Substitutions in a helical minibinder directed at the cold shock-like protein CspA

A lone tryptophan marked the binding site on the cold shock-like protein CspA, where it lay beside a patch of phenylalanines on the β-strands, bordered by loops carrying lysines and acidic residues. All structures and outcomes below were predicted by computation, and none was measured.

Target sequence: MATGTVKWFNDSKGFGFITPDDGSEDLFAHFSAINMNGFKTLKEGEKVSFEVTQGPKGKQASNIQRA

Starting binder, 94 residues: SKEEEARFTISILDELISLFENGEPSKKNLRKILKEIEKAGYESLVTQMIIEVLEDLLDEEEISEKEINEALEIFKKLRSYTKEKLAKIIKASQ

Structure prediction before any mutation:
């Protein structure tokens, strides 16, 4: 379980980046990894919790929830 | 190198932003840029996002002004991100 801030998210394409609180490298966030009711979207500056997973194109955030 | 990849990515994004801001991008020009990205062979998440945006536009029957503006916003965000990453790479190498 990690926490961070949404750096940017595009609703139309359903992806963006999260900046982890621990100062580690920004993580890719896809709308399919968002675990929230209602609209699966993120807002710039929103605090989130997530898990870090290793994908074929780099590290990604999974199981993304509002913190 | 990561520095070379970042500089290439910024160059591609600058080209795309210019193309989209100066007029409606043609599918011919979008395919040309997509081929340049594929030729470079980088496998970063930013590169994959650029490819996905271009492929989605190429799949449209006609590219609307709304789609052009959305793509432009995405390219500008990716450029800002990549420039920040490049700056960190350069600083770490000093």
């Amino acid at each position: 379980m990690a926490t961070g801030t949404v750096k940017w998210f595009n609703d139309s394409k359903g992806f963006g980046f999260i900046t982890p609180d621990d100062g580690s490298e920004d993580l890719f966030a896809h709308f399919s990894a968002i675990n929230m009711n209602g609209f699966k979207t993120l807002k710039e500056g929103e605090k989130v919790s997530f898990e870090v997973t290793q994908g074929p194109k780099g590290k990604q955030a999974s199981n993304i929830q509002r913190a | 190198s990561k520095e070379e990849e970042a500089r290439f990515t910024i160059s591609i994004l600058d080209e795309l932003i210019s193309l989209f801001e100066n007029g409606e991008p043609s599918k011919k020009n979008l395919r040309k840029i997509l081929k340049e990205i594929e030729k470079a062979g980088y496998e970063s998440l930013v590169t994959q996002m650029i490819i996905e945006v271009l492929e989605d536009l190429l799949d449209e029957e006609e590219i609307s002004e709304k789609e052009i503006n959305e793509a432009l916003e995405i390219f500008k965000k990716l450029r800002s991100y990549t420039k920040e990453k490049l700056a960190k790479i350069i600083k770490a190498s000093q």

Each design was made from the running best and compared with it. Substituted residues always belonged to the binder, and their contact partners to the target.

The first design carried Leu45→Ile in helix 3, where leucine had rested against the target's Phe28 and Lys57. In silico, the exchange looked neutral, and it was not kept. Isoleucine retained both contacts and added a backbone-to-backbone hydrogen bond with Lys57, but the two equally large side chains apparently served about equally well.

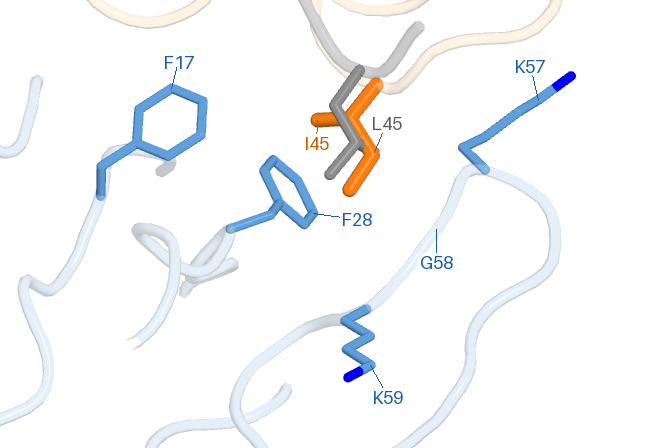
Leu45→Ile near target Phe17, Phe28 and Lys57, with the old side chain in gray, the new one in orange and target residues in blue. In every panel, a dashed line is a polar contact in that particular model; the text counts only contacts that most of the models share.

Met49→Ala shortened a helix 3 side chain that had lain across Phe15, Phe17 and Phe28. The result was a better predicted binder, which became the running best. Alanine still touched Phe15 and Phe17, and the binder shifted: its Leu45 left Lys57 and reached Phe17 and Asp26, its Lys2 gained a salt bridge to Glu25, and its Glu84 lost one to Lys7. A methyl group probably let the helix settle more comfortably onto the rings.

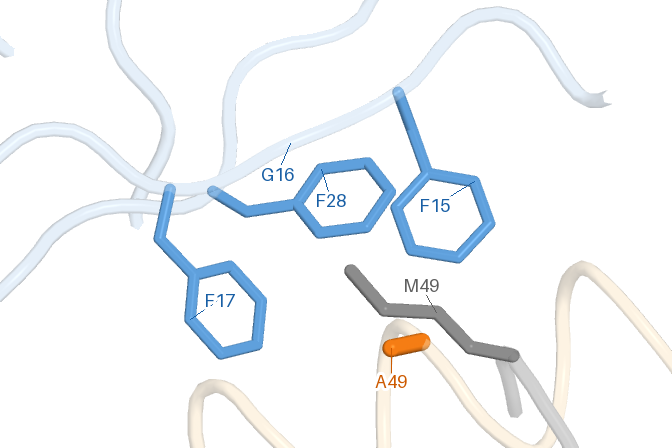
Met49→Ala beside target Phe15, Phe17 and Phe28.

The next design combined Leu45→Val, Ala49→Met, Glu52→Ser and Glu70→Ile. Leu45 had contacted Phe17, Asp26, Leu27 and Phe28, and Ala49 had met Phe15 and Phe17. Glu52 had touched Phe15 and hydrogen-bonded to His30, while Glu70, in helix 4, had hydrogen-bonded to Ser12. Set against the running best, its computed binding was far inferior, and it was discarded. It could not be placed reliably on the target. Restoring methionine may have contributed, although the substitutions were not separated.

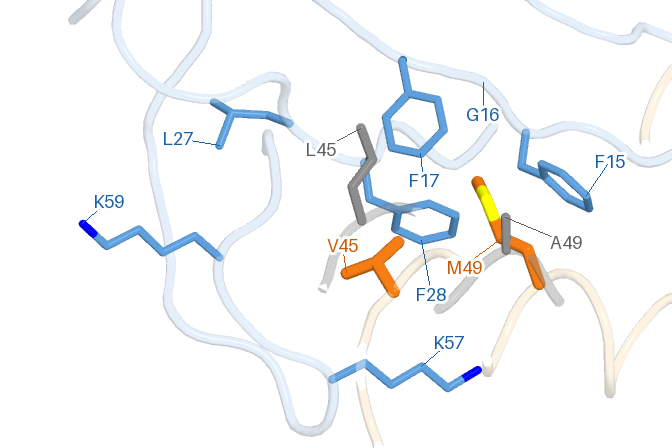
Leu45→Val and Ala49→Met with target Phe15, Phe17, Leu27 and Phe28.

Lys77→Arg altered a helix 4 residue that had leaned on the target's tryptophan, Trp8. The substitution was predicted to disfavor binding, so lysine stayed. Arginine kept both the positive charge and the contact with Trp8, which left the loss unexplained.

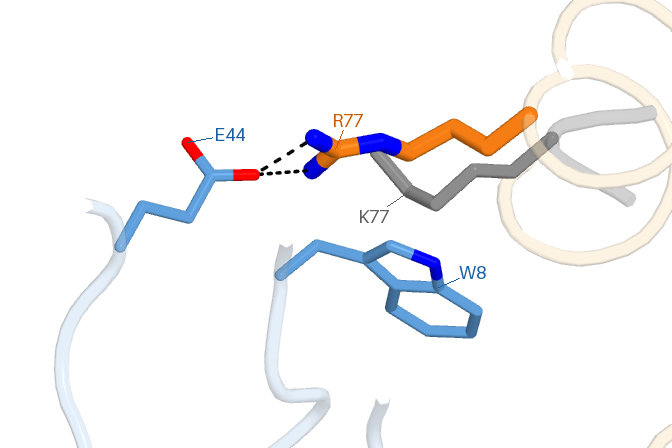
Lys77→Arg with target Trp8 and Glu44.

Ala49→Ile put a branched side chain where alanine had met Phe15 and Phe17. This variant was expected to bind less avidly than the running best and was dropped. No dependable bound arrangement emerged. As with methionine, the extra bulk probably kept helix 3 from seating well on the phenylalanines.

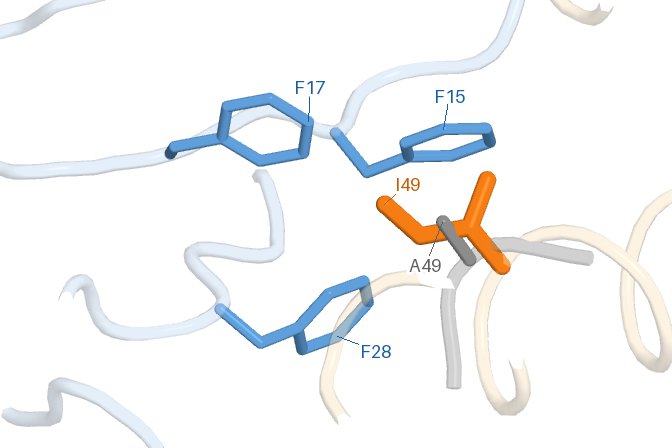
Ala49→Ile facing target Phe15, Phe17 and Phe28.

Gln48→Leu replaced a helix 3 glutamine that had touched Phe28, Lys57 and Gly58 and hydrogen-bonded to the backbone of Lys59. Predicted affinity sank below that of the running best, and glutamine was retained. The variant's position on the target was uncertain, but a leucine side chain cannot form hydrogen bonds, so losing the link to Lys59 was a plausible cause.

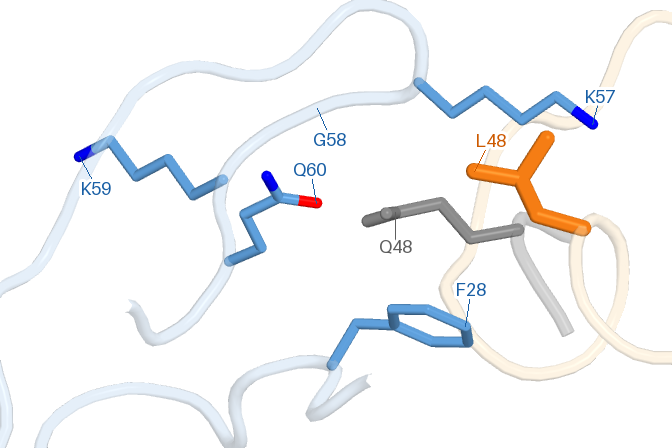
Gln48→Leu beside target Phe28 and the stretch from Lys57 to Gln60.

Glu70→Gln removed the charge from the helix 4 residue that had hydrogen-bonded to Ser12. Checked computationally, it looked like a step down and was set aside. Glutamine only grazed Ser12, and the binder's Leu45 and Glu52 lost contact with Leu27 and Phe15, respectively. The amide seemingly weakened a polar contact without supplying any packing in its place.

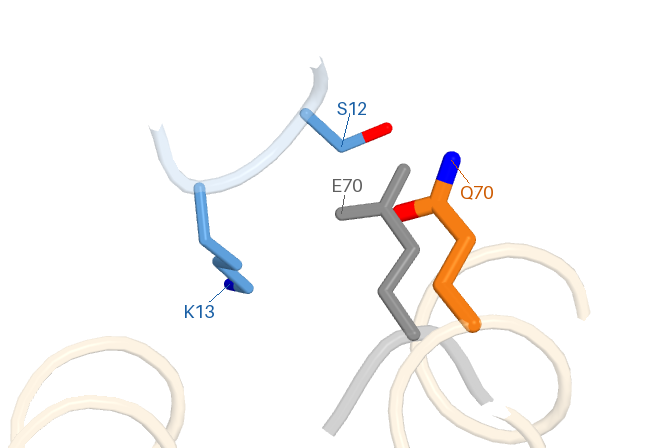
Glu70→Gln near target Ser12 and Lys13.

Leu45→Val was then made alone, trimming the side chain that had contacted Phe17, Asp26, Leu27 and Phe28. It gave a far better predicted binder and the new running best. Valine touched the same residues, so the contacts did not account for the large gain. Its shorter side chain may have fitted the surface more easily while remaining hydrophobic. The earlier combination containing this substitution had concealed its value.

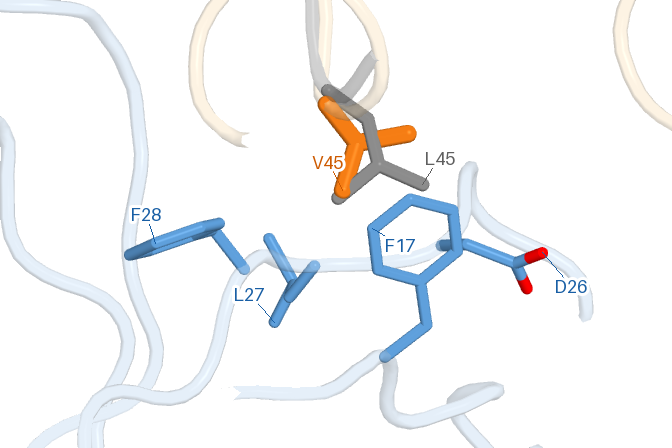
Leu45→Val against target Phe17, Asp26, Leu27 and Phe28.

Thr47→Ile changed a helix 3 residue that had made no lasting contact with the target. The variant's modelled binding was indistinguishable from that of the running best, which stood. Isoleucine likewise stayed clear of the target, probably explaining the indifference, although the binder's Glu52 gained a salt bridge to Lys57.

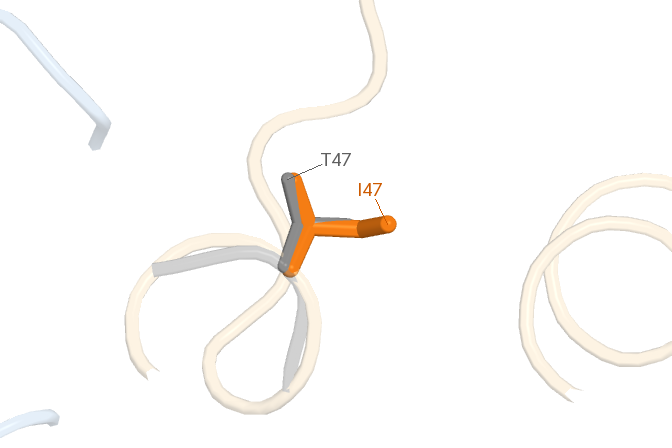
Thr47→Ile, with no target residue near enough to be drawn.

Gln48→Met revisited the glutamine lying against Phe28, Lys57 and Gly58, which by now hydrogen-bonded to Gln60 as well as the Lys59 backbone. In the prediction, methionine disfavored binding, and it was not adopted. It touched all of these residues but formed neither hydrogen bond. Together with the leucine result, this suggested that hydrophobic packing could not replace the amide.

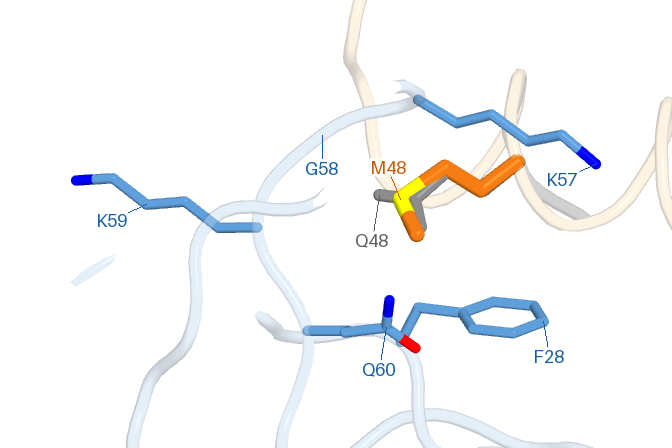
Gln48→Met with target Phe28, Lys57, Gly58, Lys59 and Gln60.

Val46→Tyr, Gln48→Tyr, Ile51→Glu and Glu70→Tyr were introduced together. Val46 had touched Phe17, Gln48 had bonded to Lys59 and Gln60, Ile51 had lain along Lys57, and Glu70 had bonded to Ser12. The variant was predicted to bind far less avidly than the running best and was rejected. No convincing complex was obtained. Crowding by the tyrosines and loss of the glutamine amide were both possible causes, but no single substitution could be blamed.

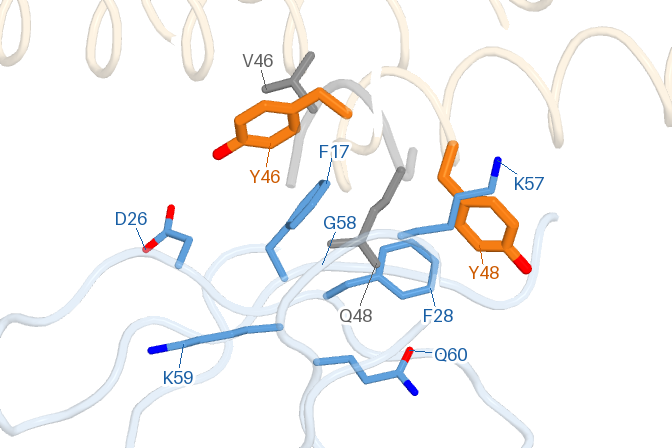
Gln48→Tyr and Val46→Tyr near target Phe17, Asp26, Phe28 and Lys57 to Gln60.

Val53→Leu lengthened a helix 3 side chain that had rested on Phe15. Computed affinity stayed about level, and the running best kept its valine. Leucine reached Lys13 in addition to Phe15, so there appeared to be room for the extra carbon but little reward for it.

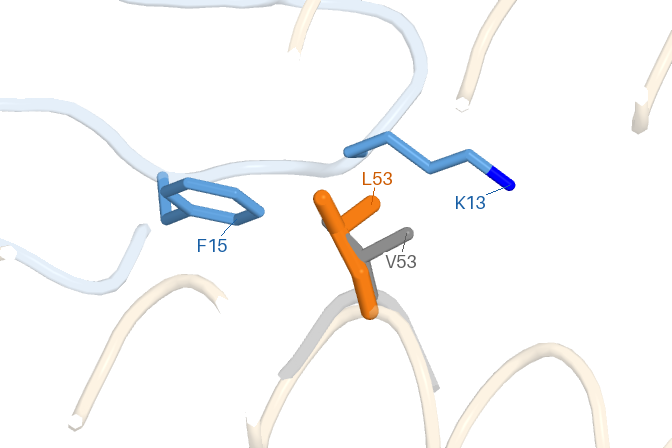
Val53→Leu beside target Lys13 and Phe15.

Another design joined Ile37→Val, Glu52→Thr, Val53→Leu and Glu70→Ile. Ile37, in helix 2, had lacked a steady partner. Glu52 had touched Phe15 and Phe28 and bonded to His30, Val53 had met Phe15, and Glu70 had bonded to Ser12. In silico the set looked like an improvement, and all four substitutions were carried forward.

Thr52 kept the phenylalanine contacts and hydrogen-bonded to Lys57 instead, Leu53 again reached Lys13, and Ile70 lay against Ser12 and Lys13, while Val37 stayed out of the interface. The binder's Glu67 also gained a salt bridge to Lys13, and its Ile74 reached Phe15. Added packing around Lys13, whose side chain is largely hydrocarbon, may have outweighed the lost bond to Ser12, but the gain belonged to the set as a whole.

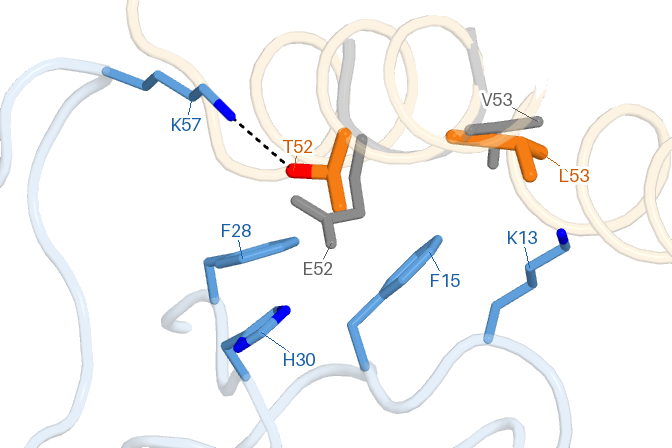
Glu52→Thr and Val53→Leu with target Lys13, Phe15, Phe28, His30 and Lys57.

Glu43→Ile and Glu60→His, in binder loops, were combined with Ile74→Thr and Leu78→Ile in helix 4. Glu43 had contacted Lys57 and Gly58, Glu60 had brushed Lys13, Ile74 had covered Asn10, Lys13 and Phe15, and Leu78 had met Phe17. Predicted binding was far inferior to that of the running best, and none of the substitutions was kept. Ile43 scarcely reached the former partners, and His60 made no lasting contact. Thr74 traded its packing for a hydrogen bond to Asn10, Ile78 contacted Trp8 instead of Phe17, and the binder's Val46 also left Phe17. Thinner hydrophobic cover over the phenylalanines was a likely collective cause.

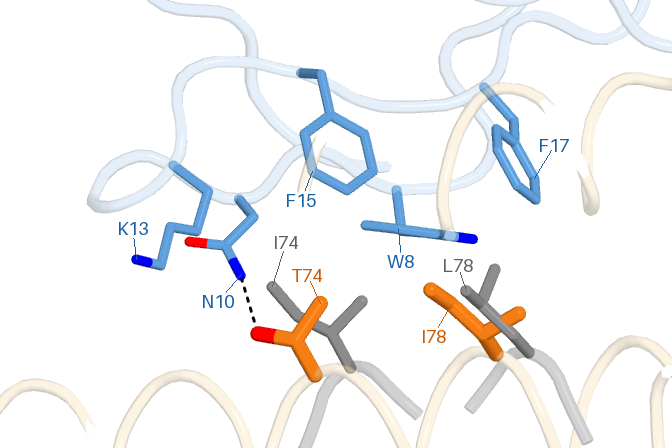
Ile74→Thr and Leu78→Ile near target Trp8, Asn10, Lys13, Phe15 and Phe17.

Thr52→Ala, Glu55→Arg, Ile74→Thr and Leu78→Asn came next. Thr52 had touched Phe15 and Phe28 and bonded to Lys57, with which Glu55 had formed a salt bridge. Ile74 had covered Asn10, Lys13 and Phe15, and Leu78 had met Phe17. Together the substitutions were predicted to disfavor binding strongly, leaving the running best unchanged. Ala52 only skimmed Phe28, Arg55 brought a positive charge close to Lys57, and Thr74 again bonded to Asn10. Asn78 made only glancing contact with Trp8 and Phe17, and the binder's Leu53 lost Phe15. Charge repulsion and reduced packing probably both mattered, in unknown proportions.

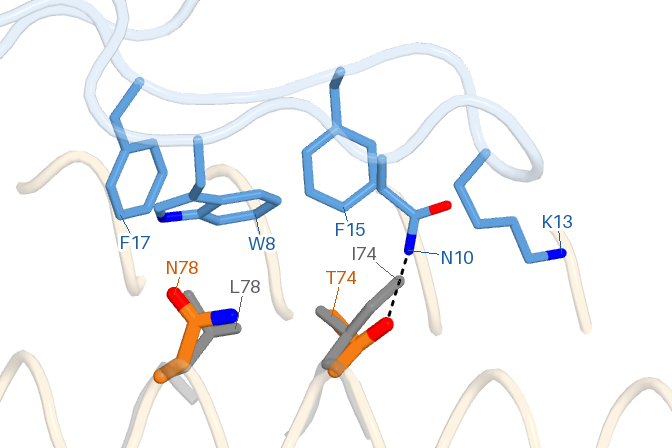
Ile74→Thr and Leu78→Asn with target Trp8, Asn10, Lys13, Phe15 and Phe17.

Ala49→Tyr was combined with Asp56→Glu, Leu57→Phe and Lys77→Tyr. Ala49 had sat on Phe15 and Phe17, the binder's Asp56 and Leu57 had brushed Lys13, and Lys77 had leaned on Trp8. Expected affinity sank far below that of the running best, and the design was discarded.

Tyr49 spread over Trp8, Phe15, Gly16, Phe17 and Phe28 and hydrogen-bonded to the Phe15 backbone. Tyr77 touched Trp8 and Phe17, and the binder's Ile74 reached Trp8. Its Glu56 and Glu60 formed salt bridges with Lys13, which Phe57 only grazed. However, the binder's Val46 lost Phe17, its Gln48 lost the bond to Gln60, and its Glu67 lost the bridge to Lys13. The new contacts therefore did not signal a better fit. Bulk at position 49 may again have disturbed the seating of helix 3, although this design did not isolate it.

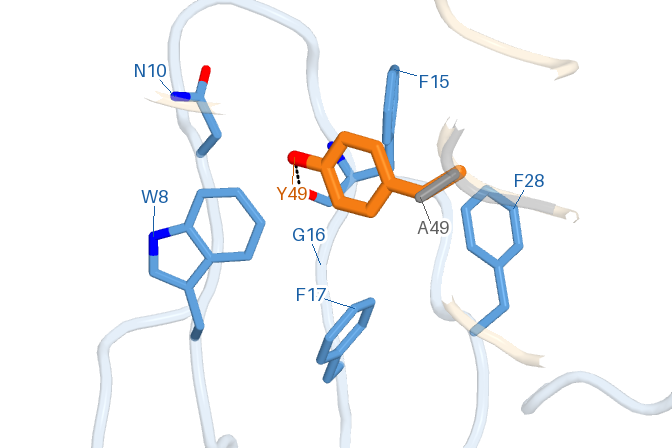
Ala49→Tyr among target Trp8, Phe15, Gly16, Phe17 and Phe28.

The best design overall carried Ile37→Val, Leu45→Val, Met49→Ala, Glu52→Thr, Val53→Leu and Glu70→Ile. It was predicted to bind far better than the starting design, and its interface was modelled with confidence.

Final sequence: SKEEEARFTISILDELISLFENGEPSKKNLRKILKEVEKAGYESVVTQAIITLLEDLLDEEEISEKEINIALEIFKKLRSYTKEKLAKIIKASQ

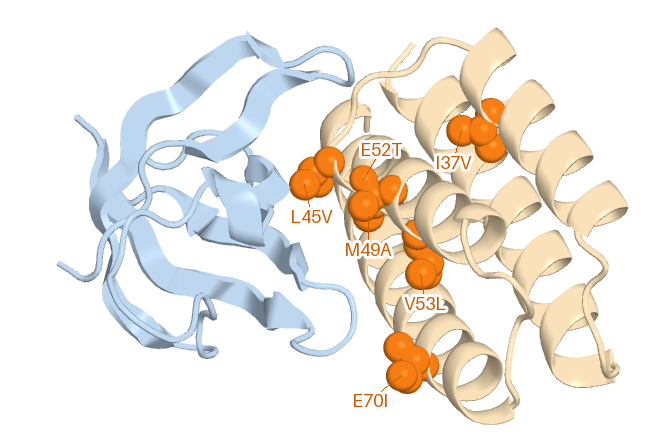
The whole final complex, with the target in pale blue, the binder in pale orange and side chains that differ from the start as orange spheres.

The predictions favored a binder that laid helix 3 across the target's Phe15, Phe17 and Phe28 using small hydrophobic side chains. Valine at binder position 45 and alanine at 49 had the clearest support, along with glutamine at 48 for its hydrogen bonds to target Lys59 and Gln60. Lysine was preferred to arginine at 77, against Trp8. Evidence from combined substitutions, and thus less certain, favored hydrophobic cover from the binder's Val46, Ile51, Ile70, Ile74 and Leu78, threonine at 52, and an acidic residue at 55 facing target Lys57. Position 53 accepted valine or leucine. The binder's Tyr81 on Phe17 and the salt bridges from its Lys2 to Glu25 and Glu67 to Lys13 completed the interface but were never varied. The predictions disfavored bulk at 49, loss of the amide at 48 and glutamine at 70, and, within combinations, polar residues at 74 and 78 and a positive charge beside target Lys57.